Interviewer: How does a small helical binder cover a surface where oily side chains lie among charged ones? That is the problem posed by this site on an HTH asnC-type domain-containing protein.

The target sequence is: MDLIDREILHLLQEDSTRSARELGAEVGLTPTPCWRRVQNLRREGIIQREVAILDPMRLSLGINALVQIRTNDHSAAWLEDFTAAIEEFPEIVEALRTSGEIDYMLRVVVPDIRAYDDFYKRLIERVALYDVRTIFEMEELKRTTSLPLDYATFQSA

The starting 92-residue minibinder is: GMEAPIERFRRYIERNRDRYSAEGIQWLEVLLWQLEQINERYKRTGDLREAKKEINELFDARERFFRDEPEAFAIIREVRRELEAILEELEQ

Predicted structure:
């Protein structure tokens, strides 16, 4: 893993539709060796997958909520049930186990507060939760899928 | 308790929906939902200090958010004052 691979990843994080020819021109390679590097990065799992990034506002998905969960049940059985529940709700787009007073954090995307209230009621009916508090994202100051590659040290699988 | 100001705010939103942008009305409705959750938690726990803290933090943020929207700012401040009066009364 070298500086050329890092630059390729940087360019792909900005625009993954770049061809091997376009990438090669930026990093000083002809298309074939550039394509080979990209395929190696995919094979090693460094490039995990490629997906379209959508604008929720253009899709009328106007609520982005962070759900803060505290539990008084730390058993493995509860965690298995909670994990299963998370997978059942397409409204939940992220779920994190956190350190501190908040045990879990969910990110939920829905059209409006009525939809959120319906989701909220279904969630608390499905899973025994001790304390659930919601904060709403009012303004997005920064959102990126780009990782800070200057810090990266690459490890083979 | 806090039901009367919350219900007045709900009715205000219903009657005045057309005076706001879609985004403006959404954040008033979100504020209403959050006040309902604070009241439900207070009814369940009896924890007045926590309710006061949550309300104070919530309205501080919303007054900053609506600072340049005079009609929303005015109603938010009115609802806050009604809730503060009730919370002060409950403390005694």
């Amino acid at each position: 893993m070298d500086l050329i691979d890092r630059e390729i990843l940087h360019l792909l994080q900005e625009d993954s539709t770049r061809s091997a020819r376009e990438l090669g021109a930026e990093v000083g390679l002809t298309p074939t060796p550039c394509w080979r590097r990209v395929q190696n990065l995919r094979r090693e799992g460094i490039i995990q997958r490629e997906v379209a990034i959508l604008d929720p506002m253009r899709l009328s998905l106007g609520i982005n909520a962070l759900v803060q969960i505290r539990t008084n049940d730390h058993s493995a059985a509860w965690l298995e049930d909670f994990t299963a529940a998370i997978e059942e709700f397409p409204e939940i787009v992220e779920a994190l186990r956190t350190s501190g007073e908040i045990d879990y954090m969910l990110r939920v995307v829905v059209p409006d507060i009525r939809a959120y209230d319906d989701f909220y009621k279904r969630l608390i009916e499905r899973v025994a939760l001790y304390d659930v508090r919601t904060i709403f994202e009012m303004e997005e100051l920064k959102r990126t899928t780009s990782l800070p590659l200057d810090y990266a040290t690459f490890q083979s699988a | 308790g806090m039901e009367a100001p919350i219900e007045r705010f709900r009715r205000y939103i219903e009657r005045n929906r057309d005076r706001y942008s879609a985004e403006g009305i959404q954040w008033l409705e979100v504020l209403l939902w959050q006040l309902e959750q604070i009241n439900e938690r207070y009814k369940r726990t009896g924890d007045l200090r926590e309710a006061k803290k949550e309300i104070n933090e919530l309205f501080d943020a919303r007054e900053r958010f609506f600072r340049d929207e005079p009609e929303a700012f005015a109603i938010i401040r009115e609802v806050r004052r009604e809730l503060e009066a009730i919370l002060e009364e409950l403390e005694q």

Designer: The site spans a helix, strands and loops, and the binder faces it with its second and third helices. All structures and outcomes here are computed rather than measured, so real binding may differ.

Interviewer: Do the binder replacements p.Trp27Tyr, p.Val30Thr and p.Gln37His improve complementarity?

Designer: No, predicted binding is about unchanged. In the second helix, Tyr27 gains a hydrogen bond to the backbone of target Met138 but leaves Phe136 and Glu137. Thr30 loses target Ile113, while His37 reaches Tyr120. Gains and losses may cancel, and the starting design stays the current lead.

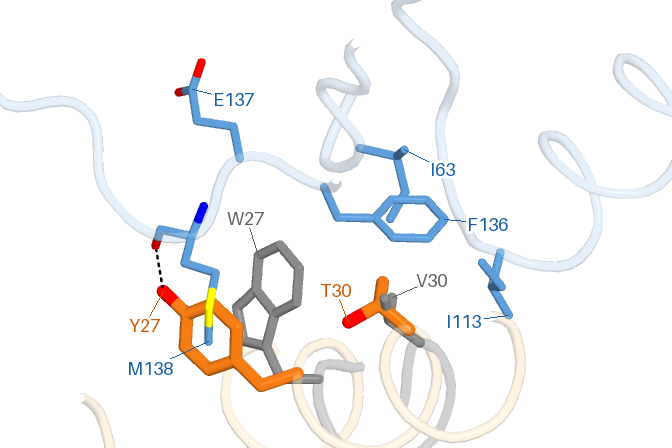
Binder replacements p.Val30Thr and p.Trp27Tyr near Ile113, Phe136 and Met138, with old side chains gray, new ones orange and target residues blue. Dashes in these pictures mark polar contacts in a single prediction; the description keeps to bonds found in a majority of the models.

Interviewer: Is the variant with p.Gln26Ser, p.Trp33Tyr and p.Phe65Thr a stronger binder?

Designer: No, it's predicted to be far weaker. Ser26 gives up target Gly62 and Ile63. Tyr33 keeps the hydrogen bond to target Asp117 but loses Tyr120 and Thr134, while Thr65 still meets Met138. Smaller side chains probably cover less surface, though the blame can't be divided.

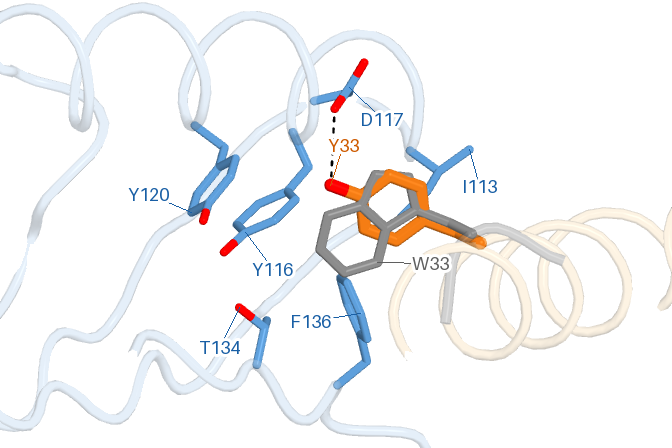
Binder p.Trp33Tyr among target Ile113, Asp117, Tyr120 and Phe136.

Interviewer: Should I expect p.Glu29Arg, p.Glu54Leu and p.Phe65Tyr to boost binding?

Designer: No, expect a decline. Positions 29 and 65 keep similar contacts, but Leu54, in the third helix, cannot form glutamate's salt bridge with target Arg133. Binder Arg41 also loses contact with that arginine. The missing charge pair is a plausible cause.

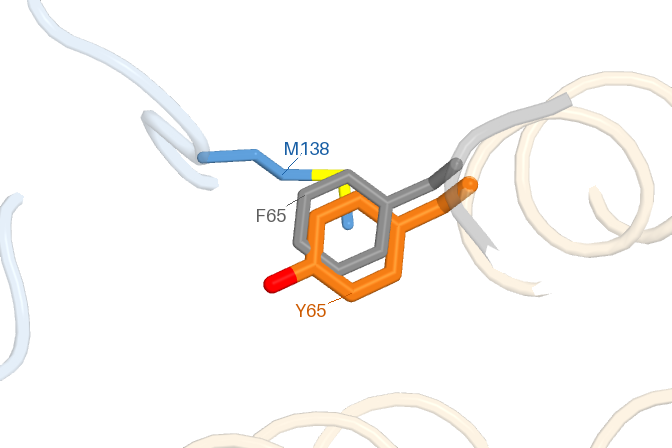
Binder p.Phe65Tyr beside target Met138.

Interviewer: Do p.Gln26Glu and p.Glu54Asn make a better fit?

Designer: No, modelled binding worsens. Glu26 shifts from target Gly62 and Ile63 to Asp112 and Ile113, hydrogen-bonding to the latter's backbone. Neutral Asn54 loses the Arg133 salt bridge. Either that loss or bringing two acids together could be responsible.

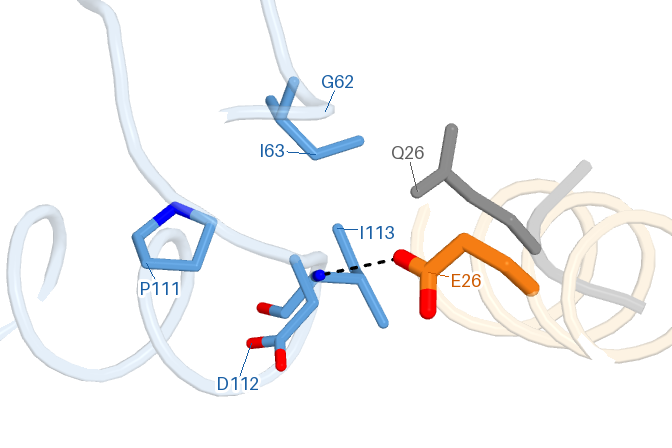
Binder p.Gln26Glu near target Gly62, Ile63, Asp112 and Ile113.

Interviewer: Does combining p.Val30Ile, p.Glu50Asp and p.Phe65Tyr give a stronger binder?

Designer: Yes, stronger in the prediction, and this becomes the current lead. The larger Ile30 adds target Ile63 to its hydrophobic neighbors Ile113 and Phe136. Asp50 preserves a salt bridge with target Arg133, and Tyr65 stays against Met138. Binder Arg41 gains a hydrogen bond to the target's Val132 backbone, while binder Gln26 and Arg62 lose contacts. Fuller packing may help, but no replacement is isolated.

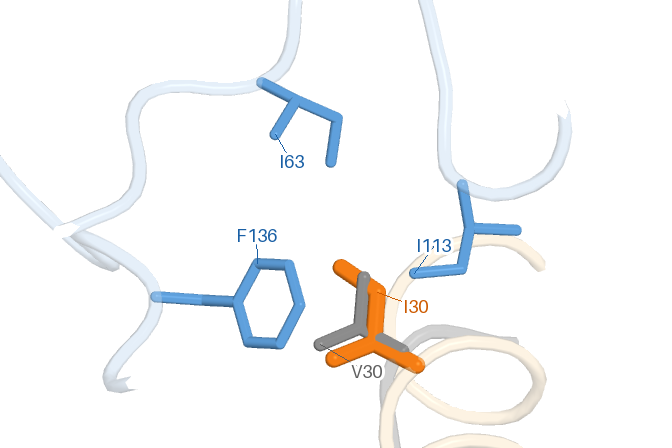
Binder p.Val30Ile with target Ile63, Ile113 and Phe136.

Interviewer: Should I expect a boost from p.Glu29Pro and p.Gln34Leu?

Designer: No, expect a steep decline. Position 29 still only grazes target Ile113, and position 34 still rests against Phe136, so the contacts don't explain it. Proline lacks a backbone amide hydrogen and might disrupt the second helix.

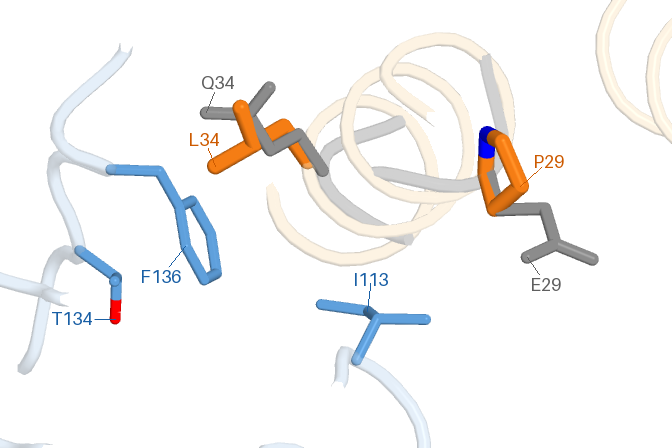
Binder p.Gln34Leu and p.Glu29Pro near target Ile113, Thr134 and Phe136.

Interviewer: Do p.Gln37Arg and p.Tyr42Phe improve complementarity?

Designer: Yes, predicted binding improves, and both join the current lead. Gln37 only brushes target Tyr120, whereas the longer Arg37 lies against it, as arginines often do with aromatic rings. Position 42 has no lasting target contact either way, though it could contribute indirectly.

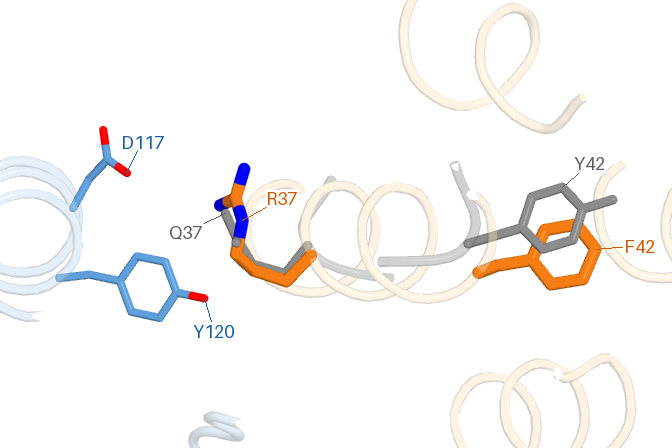
Binder p.Gln37Arg and p.Tyr42Phe with target Asp117 and Tyr120.

Interviewer: Is the p.Arg15Lys variant a stronger binder?

Designer: No, it's predicted to bind about as well. This first-helix position keeps its positive charge and engages the target in neither form. The current lead stands.

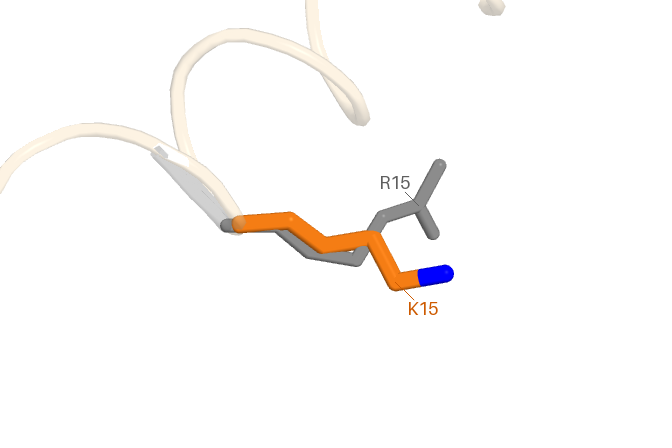
Binder p.Arg15Lys, with no target residue close enough to draw.

Interviewer: Should I expect p.Arg62Tyr to boost binding?

Designer: Yes, a boost is predicted, and it is carried forward. Arg62, in the binder's third helix, makes only glancing contact with target Met138, while Tyr62 settles against it. An aromatic ring likely suits methionine's nonpolar, sulfur-containing side chain better.

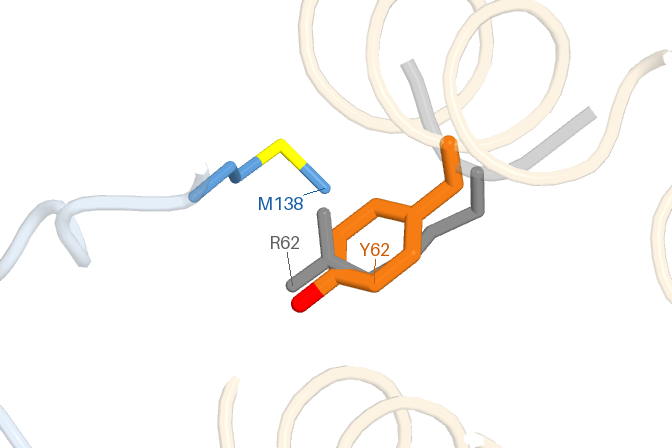
Binder p.Arg62Tyr beside target Met138.

Interviewer: Does p.Trp33Met improve the fit?

Designer: No, computed binding worsens sharply. Binder Trp33 spans target Ile113, Tyr116, Asp117, Tyr120, Thr134 and Phe136, and hydrogen-bonds to Asp117. Methionine retains only Ile113, Tyr116 and Phe136, and its side chain cannot donate that bond. Binder Arg37 gains a salt bridge with Asp117, apparently too little to compensate.

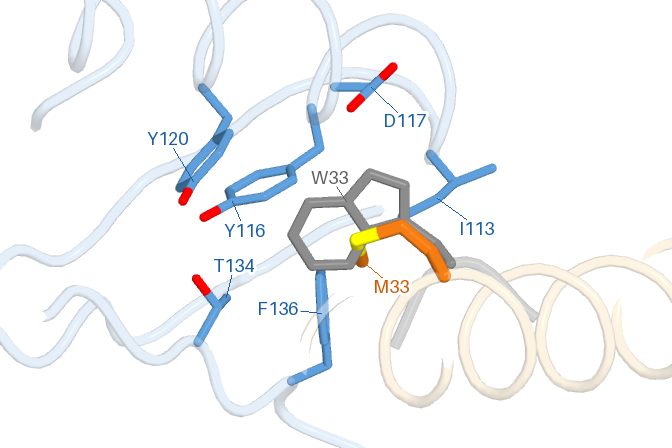
Binder p.Trp33Met among target Tyr116, Asp117, Tyr120 and Phe136.

Interviewer: Is the variant with p.Ala61Tyr and p.Tyr65Met stronger?

Designer: No, it's predicted to be much weaker. Tyr61 loses even alanine's slight contact with target Met138. Met65 still touches that residue, but binder Tyr62 no longer does, so the pair may disturb the aromatic packing there.

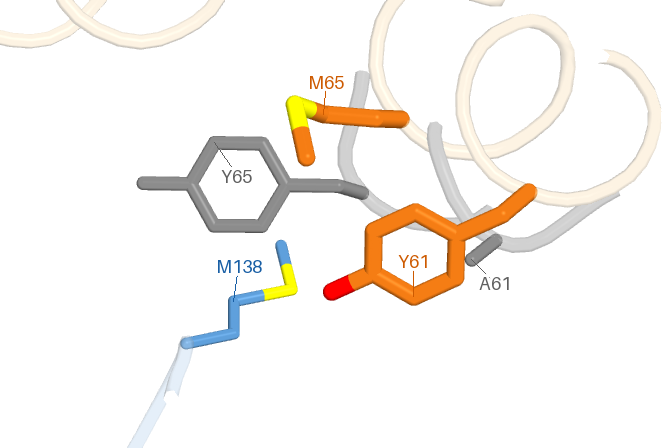
Binder p.Tyr65Met and p.Ala61Tyr near target Met138.

Interviewer: Should I expect p.Lys52Leu to help binding?

Designer: No, expect essentially no change. Neither side chain at this third-helix position holds a contact with the target, so Lys52 stays.

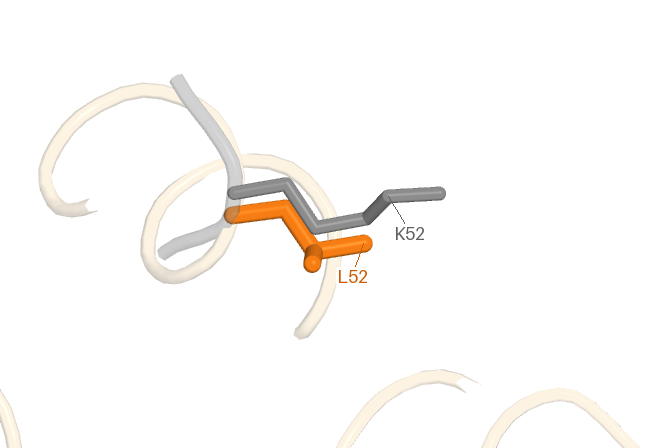
Binder p.Lys52Leu, with no target residue near enough to show.

Interviewer: Does p.Trp33Thr improve complementarity?

Designer: No, predicted binding is far worse. Of the tryptophan's partners, little Thr33 reaches only target Ile113. Binder Arg37 again pairs with target Asp117 without a rescue. As with methionine, the likely cost is losing the broad ring and its hydrogen bond.

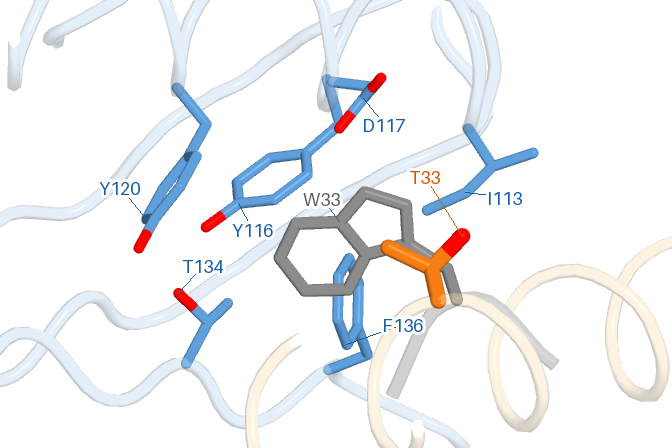
Binder p.Trp33Thr among target Ile113, Asp117, Tyr120 and Phe136.

Interviewer: Is the p.Glu54Asp variant a stronger binder?

Designer: No, it binds about as well in the model, so Glu54 stays. The shorter acid keeps the salt bridge with target Arg133, though binder Arg41 loses its hydrogen bond to Val132. Alongside the leucine and asparagine variants, this suggests charge matters more than length here.

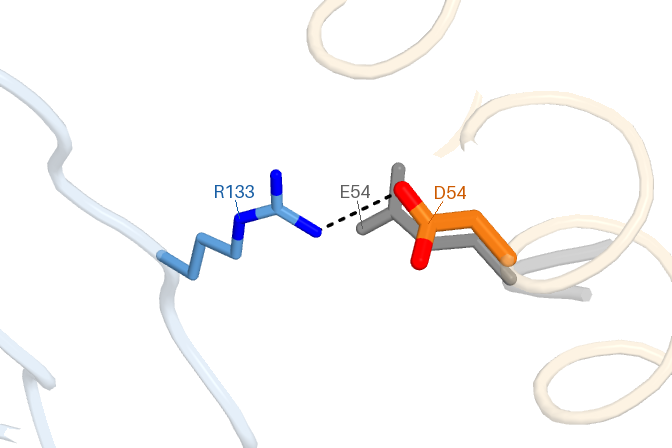
Binder p.Glu54Asp beside target Arg133.

Interviewer: Should I expect p.Glu29Leu, p.Arg37Ala and p.Tyr62Arg to boost binding?

Designer: No, expect a large decline. Leu29 makes firmer contact with target Ile113, but Ala37 loses Tyr120 and Arg62 only skims Met138. The earlier step at position 62 suggests that this reversal explains part of the drop.

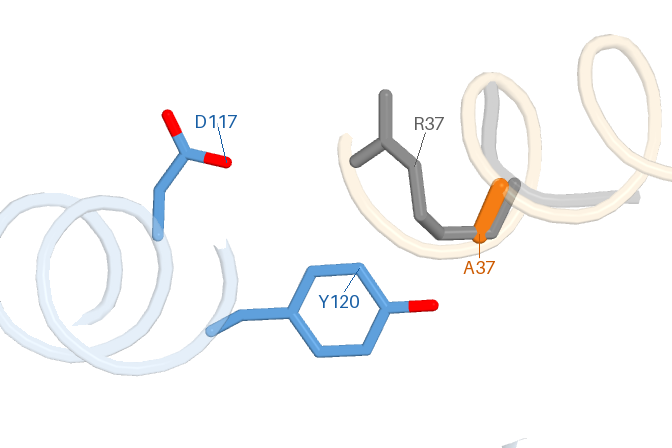
Binder p.Arg37Ala near target Asp117 and Tyr120.

Interviewer: Which design is best overall?

Designer: The current lead, carrying p.Val30Ile, p.Gln37Arg, p.Tyr42Phe, p.Glu50Asp, p.Arg62Tyr and p.Phe65Tyr. It is predicted to bind far better than the start, with a confidently modelled interface.

Its sequence is: GMEAPIERFRRYIERNRDRYSAEGIQWLEILLWQLERINERFKRTGDLRDAKKEINELFDAYERYFRDEPEAFAIIREVRRELEAILEELEQ

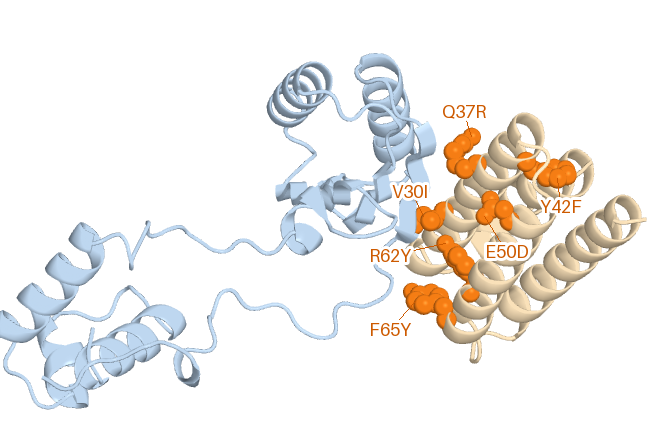
The final complex, with the target pale blue, the binder pale orange and side chains that differ from the start as orange spheres.

Interviewer: What does this target want from a binder?

Designer: The predictions favor tryptophan at binder position 33, bridging the target's helix and strand while hydrogen-bonding to Asp117. Around it, they favor hydrophobic Ile30 against target Ile63, Ile113 and Phe136, and long Arg37 against Tyr120, though both arrive with other replacements. Target Met138 suits aromatic company from binder Trp27, Tyr65 and, most clearly, Tyr62. Target Arg133 suits acids at binder positions 50 and 54, while binder Arg41 pairs with nearby Asp131.

They argue against shrinking Trp33 and, less certainly because those replacements come in groups, against neutralizing position 54, putting proline in the second helix, or combining a bulky residue at 61 with the loss of the ring at 65.